Engineer: The target is a bacterial thioesterase, with this sequence: MARIRIEAPGTIVYETLMDVRIGDINYANHLGNDALLRIAQEARLRLFRDWGYVDELHIDGVGIVVADAAICYLSEAFLGDVLRILVGTADIHRKGLDFIYQVIDDNSGREVARLKTGIVFFDYPARQVALMPESFSAKLGQ

The starting minibinder is: GSGAPRIKEVITLEYEDGGIRYELIHPFYEELFESDNEENKEVKERLEERLREMLEAVREAEEAAQ

In silico complex, binder last:
């Protein structure tokens, strides 16, 4: 069977570590869909804070929405594992981008999962799509 | 407004040693895409094209497995 894959990120813009906790795995030893999305959200928040933003709602005057997500399950994770989350970017345009997350077992180097979230900049008070702030695009060009 | 996005489409493929899941989050829920302006329309069209591409990729993967 041909496999559908999420392309690996070309450029890693952020990296962080997270422990696997009991609520993150199902009894089949896979990180659950909801756990992986929460892991991605946490990594994204840490990235935004590293870049000097308060959170996902305060990106130089606008916020973001997650418009879609792709999750690729690659291998098992176990309670107590340390995950290394590599965050890269793709498909950058004036109103958004994709973040790609490689979830790696830090001890073995084995890739556990890969995610991609479609990010759209959004003006919540005006209830409309917004342009990517110049400060954000400057961070991407570094 | 609503705290959770609505999921419009879910596509799942299972492989012997893994799988992929795709979610198109409901781009038109009241708080985020209610206005009728060109900027929202452009994002909607981009997401619809991505969904079509994913569905075609799934169809091709299933045909190759026959």

Analyst: Every structure and effect described here is predicted by computation, not measured.

Engineer: What does the first trial, G to S at position 1 of the binder, do?

Analyst: Predicted affinity holds steady. Neither residue makes a lasting contact with the target from this terminal loop, and the swap is not kept.

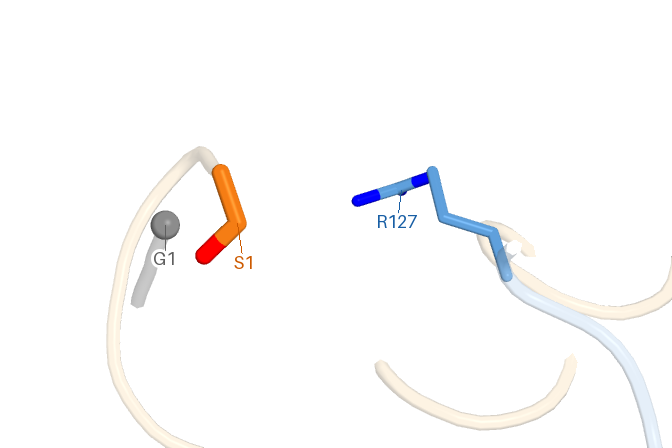
G to S at position 1 with target R127, showing the old residue in gray, the new one in orange and the target in blue. The close-ups each come from a single predicted structure, whose polar contacts are dashed; the discussion ignores those that don't recur across predictions.

Engineer: What about R to K at position 21, in the second strand?

Analyst: Predicted affinity falls, so arginine stays. Binder R21 rests against target N33 and pairs its backbone with target I71. Lysine keeps the charge, but the binder can no longer be placed reliably, which suggests that arginine's broad, flat tip matters here.

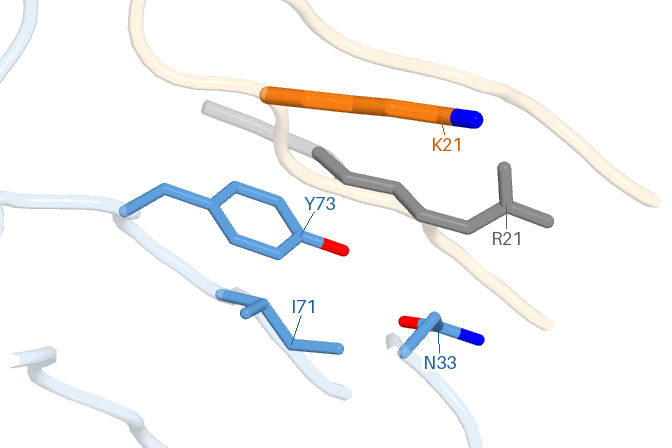
R to K at position 21, overlaid on the earlier pose, with target N33, I71 and Y73.

Engineer: And L to D at position 32, in the first helix?

Analyst: That swap is predicted to be deleterious and is dropped. Binder L32 only grazes target F122, yet with aspartate the binding arrangement becomes uncertain. A charged group probably sits poorly beside that nonpolar ring.

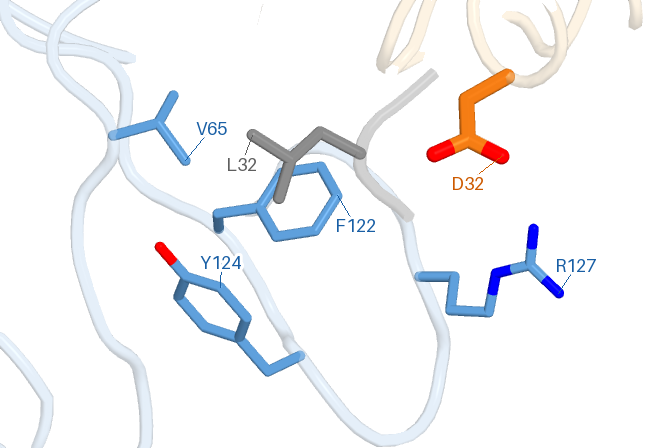
L to D at position 32, overlaid on the earlier pose, with target V65, F122, Y124 and R127.

Engineer: How does A to V at position 65, at the end of the second helix, fare?

Analyst: Computed binding is about the same. Alanine has no stable partner, while the larger valine reaches target M1. That touch on the tip of the target chain brings no evident benefit, so alanine remains.

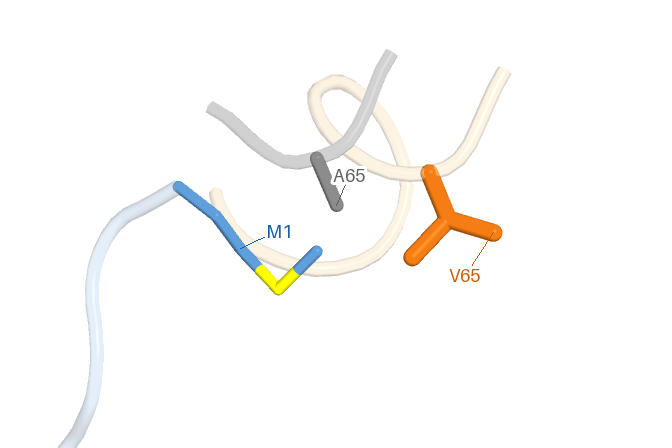
A to V at position 65, with target M1.

Engineer: What happens with E to R at position 34, in the first helix?

Analyst: The charge reversal is predicted to be neutral and is not adopted. Neither side chain engages the target consistently. Elsewhere, binder F28 settles against target V65, A67 and V120, without a net gain.

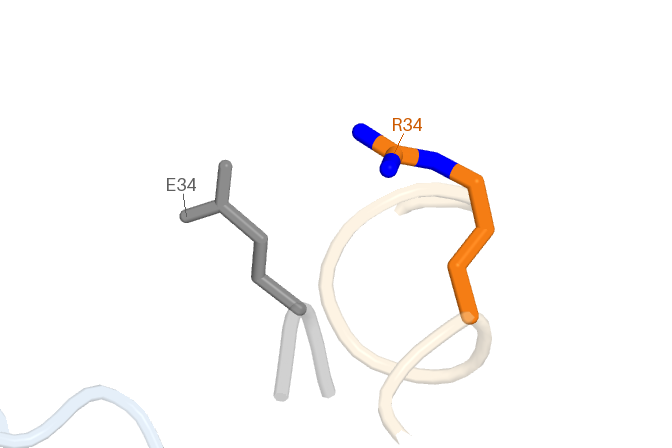
E to R at position 34, with the old binder overlaid on the new pose.

Engineer: What about M to Q at position 54, in the second helix?

Analyst: Computed binding goes down, so methionine stays. Binder M54 lies against target I4, and the glutamine variant has no dependable placement. Glutamine is similar in length, but its polar amide is likely a poorer partner for isoleucine.

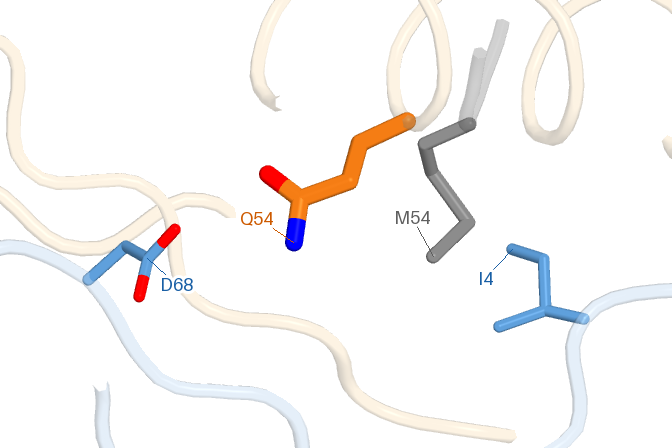
M to Q at position 54, with target I4 and D68.

Engineer: In the second strand, what does Y to H at position 22 do?

Analyst: Predicted affinity decreases, and the swap is discarded. Binder Y22 hydrogen bonds to target D68 and lies across D68 and A70. Histidine leaves the pose unresolved, perhaps because its shorter side chain cannot reproduce that bond.

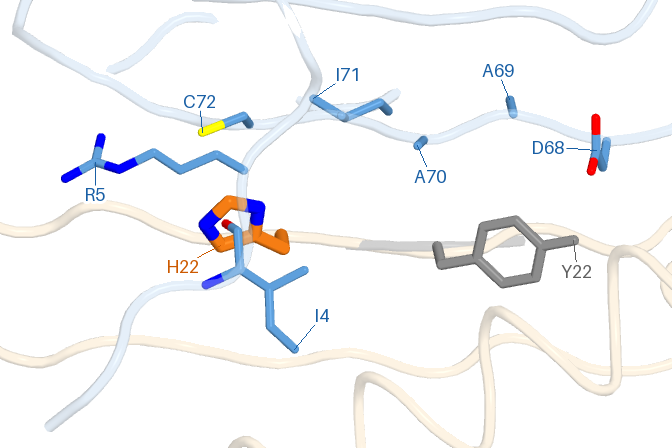
Y to H at position 22, overlaid on the earlier pose, with target I4, R5 and D68 through C72.

Engineer: And Y to F at position 22?

Analyst: Predicted affinity falls here too, so tyrosine is retained. Phenylalanine keeps the ring but lacks the hydroxyl, and again no clear pose emerges. Both swaps point to the hydroxyl's bond with target D68 as important in this arrangement.

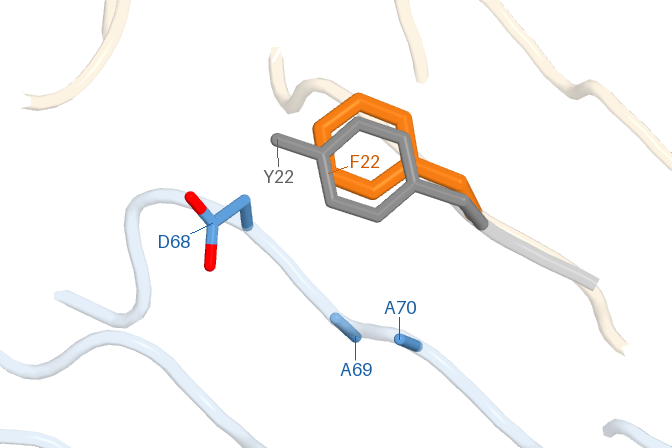
Y to F at position 22, with target D68, A69 and A70.

Engineer: What comes of N to S at position 40, in the second helix?

Analyst: Predicted affinity rises sharply, making this the best design so far. Binder N40 hydrogen bonds to the backbone of target V129, whereas serine nestles against that residue, and the whole binder shifts. Binder P5 now meets target Y124, binder I20 meets target L74, and binder R6 approaches the similarly charged target R127. Binder L13, G19 and R21 lose their respective contacts with target I4, Y73 and N33.

The second strand now pairs two residues further along the target strand. The smaller serine may allow this reseating, so the gain probably reflects the new interface as a whole.

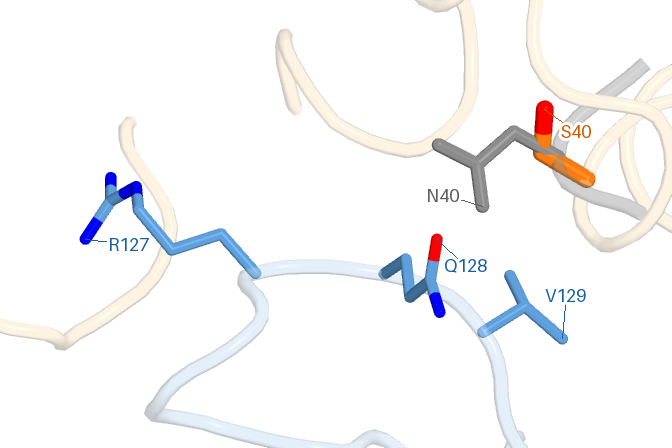
N to S at position 40, with target R127, Q128 and V129.

Engineer: With S40 carried forward, what does L to F at position 32 do?

Analyst: Computed binding goes down steeply, and leucine stays. Binder L32 now sits against target F122, and with phenylalanine there is no trustworthy pose. The rigid ring may be too bulky. Together with the aspartate result, this suggests that both size and nonpolar character matter.

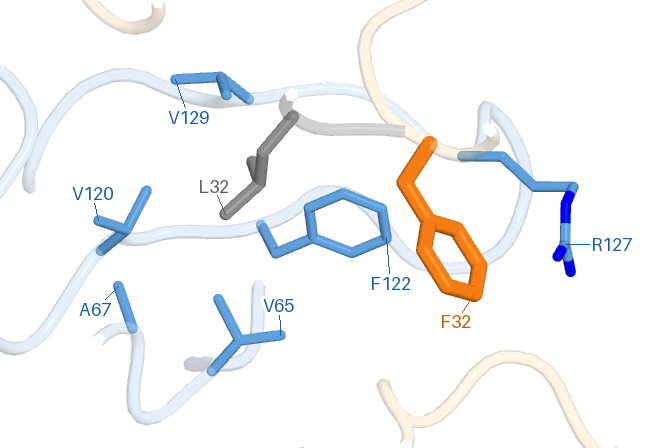
L to F at position 32, overlaid on the earlier pose, with target residues including V120, F122 and V129.

Engineer: How about R to L at position 6, in the opening loop?

Analyst: It is predicted to be strongly deleterious and is rejected. Binder R6 lies near target R127, while leucine finds no steady partner. Removing a repulsion would ordinarily help, so the local contact does not explain the loss. However, the binder moves, separating its P5 from target Y124 and its I20 from target L74 while regaining some starting contacts. That partial return to the old arrangement may be the cost.

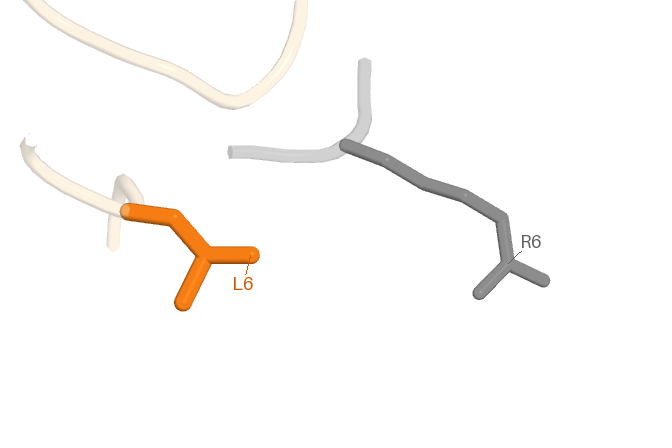
R to L at position 6, with the old binder overlaid on the new pose.

Engineer: What does E to L at position 53, in the second helix, give?

Analyst: A large decrease in predicted affinity, so glutamate remains. Binder E53 only brushes target I4, and leucine holds no contact, which explains little. The pose changes, though, and binder P5 and Y22 leave target Y124 and C72 respectively. A new contact between binder F28 and target V65 apparently cannot compensate.

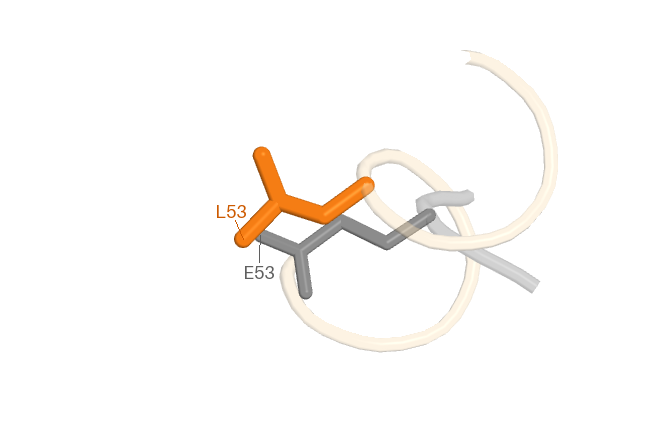
E to L at position 53 of the binder.

Engineer: And I to V at position 25, in the second strand?

Analyst: Predicted affinity falls a long way, and the swap is dropped. Binder I25 fits against target L37 and A69 and pairs its backbone with A69. Valine is just one carbon smaller, yet the binder's placement becomes unreliable. Isoleucine's extra reach probably fills this nonpolar patch.

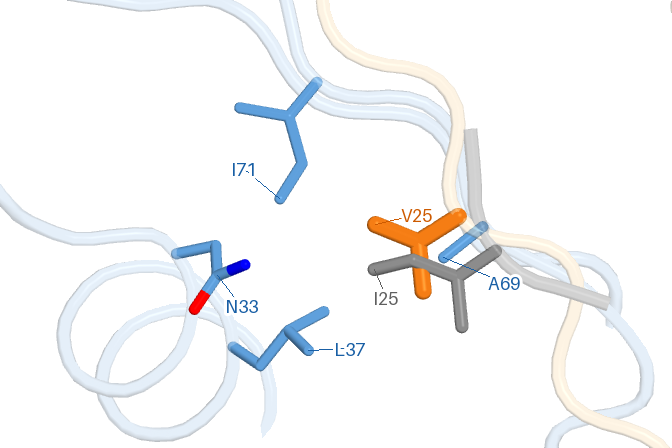
I to V at position 25, with target N33, L37, A69 and I71.

Engineer: Along the same strand, what about P to I at position 27?

Analyst: Predicted affinity increases, and this becomes the best design so far. Both residues touch target A67, but isoleucine also forms a backbone hydrogen bond with it. Proline has no amide hydrogen to donate, so replacing it plausibly extends the strand pairing. Binder L32 also gains contact with target V129.

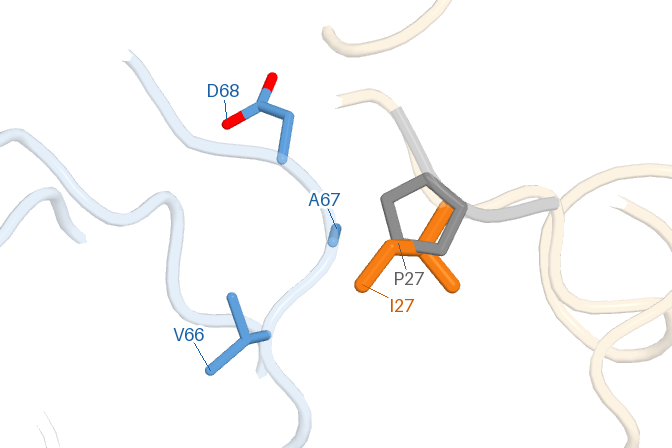
P to I at position 27, with target V66, A67 and D68.

Engineer: With S40 and I27 in place, how does E to D at position 31 fare?

Analyst: Computed binding is essentially unchanged, so glutamate stays. From the first helix, either acid touches target F122 and forms a salt bridge with target R127. Elsewhere, binder D17 trades its salt bridge to target R3 for contact with target A2, at no apparent cost.

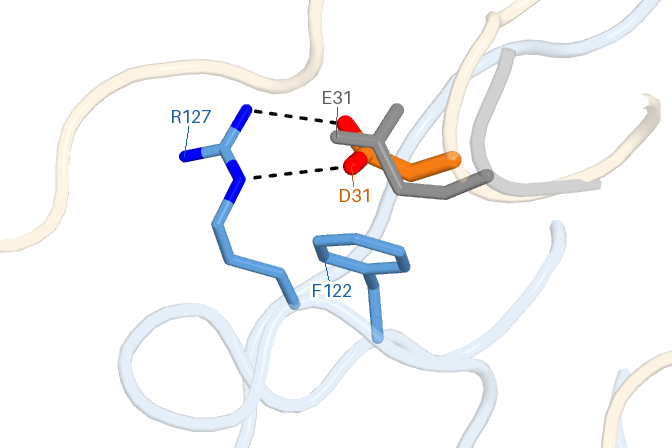
E to D at position 31, with target F122 and R127.

Engineer: What about E to D at position 39, in the second helix?

Analyst: The swap is predicted to be neutral and is not kept. Aspartate preserves the salt bridge with target K95 and touches target V129, but a backbone hydrogen bond to K95 disappears. Binder E42 gains a bridge to that lysine, while binder S40 leaves V129. The changes appear to balance.

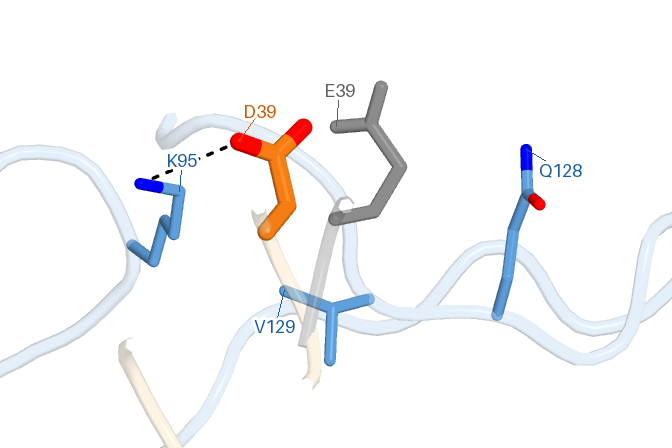
E to D at position 39, with target K95, Q128 and V129.

Engineer: And its neighbour, E to D at position 38?

Analyst: Predicted affinity stays level, and the swap is set aside. Either acid only skims target K95. Binder E60 loses its hydrogen bond to the backbone of target A2, with no evident penalty.

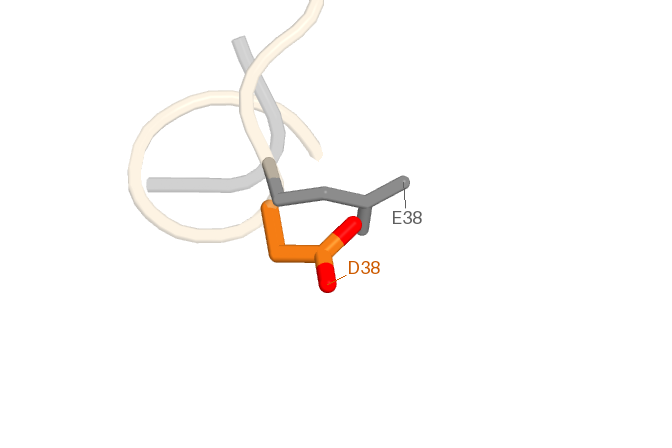
E to D at position 38 of the binder.

Engineer: Which design is best overall?

Analyst: The one carrying N to S at position 40 and P to I at position 27. Its predicted affinity is far above the starting design's, and its interface is modelled with confidence. Its sequence is: GSGAPRIKEVITLEYEDGGIRYELIHIFYEELFESDNEESKEVKERLEERLREMLEAVREAEEAAQ

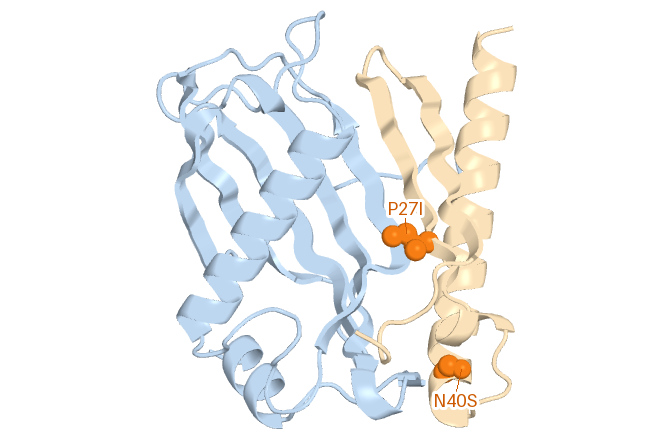
The whole final complex, with the target in pale blue, the binder in pale orange and the side chains that differ from the start as orange spheres.

Engineer: So what does this target want from a binder?

Analyst: The predictions favor an extended strand pairing, with the backbones of binder R21, E23, I25 and I27 bonded to target Y73, I71, A69 and A67 respectively. Position 25 does better with isoleucine than with the shorter valine, and position 27 with isoleucine than with proline, probably because its backbone can then donate a hydrogen bond.

Beside that strand, they favor leucine at binder position 32 against target V120, F122 and V129, and a small serine at position 40. Complementary charges surround this core: binder E31 and E39 pair with target R127 and K95, and either acid serves at both positions. Binder R46 bridges to target D91, and binder R50 to target D68, D91 and D98, though no trial tests those two.

The predictions argue against aspartate or phenylalanine at position 32, and against leucine in place of binder R6 or E53, where the whole pose changes despite little direct contact. They also favor keeping binder R21, Y22 and M54, although those trials all precede the shift in strand pairing.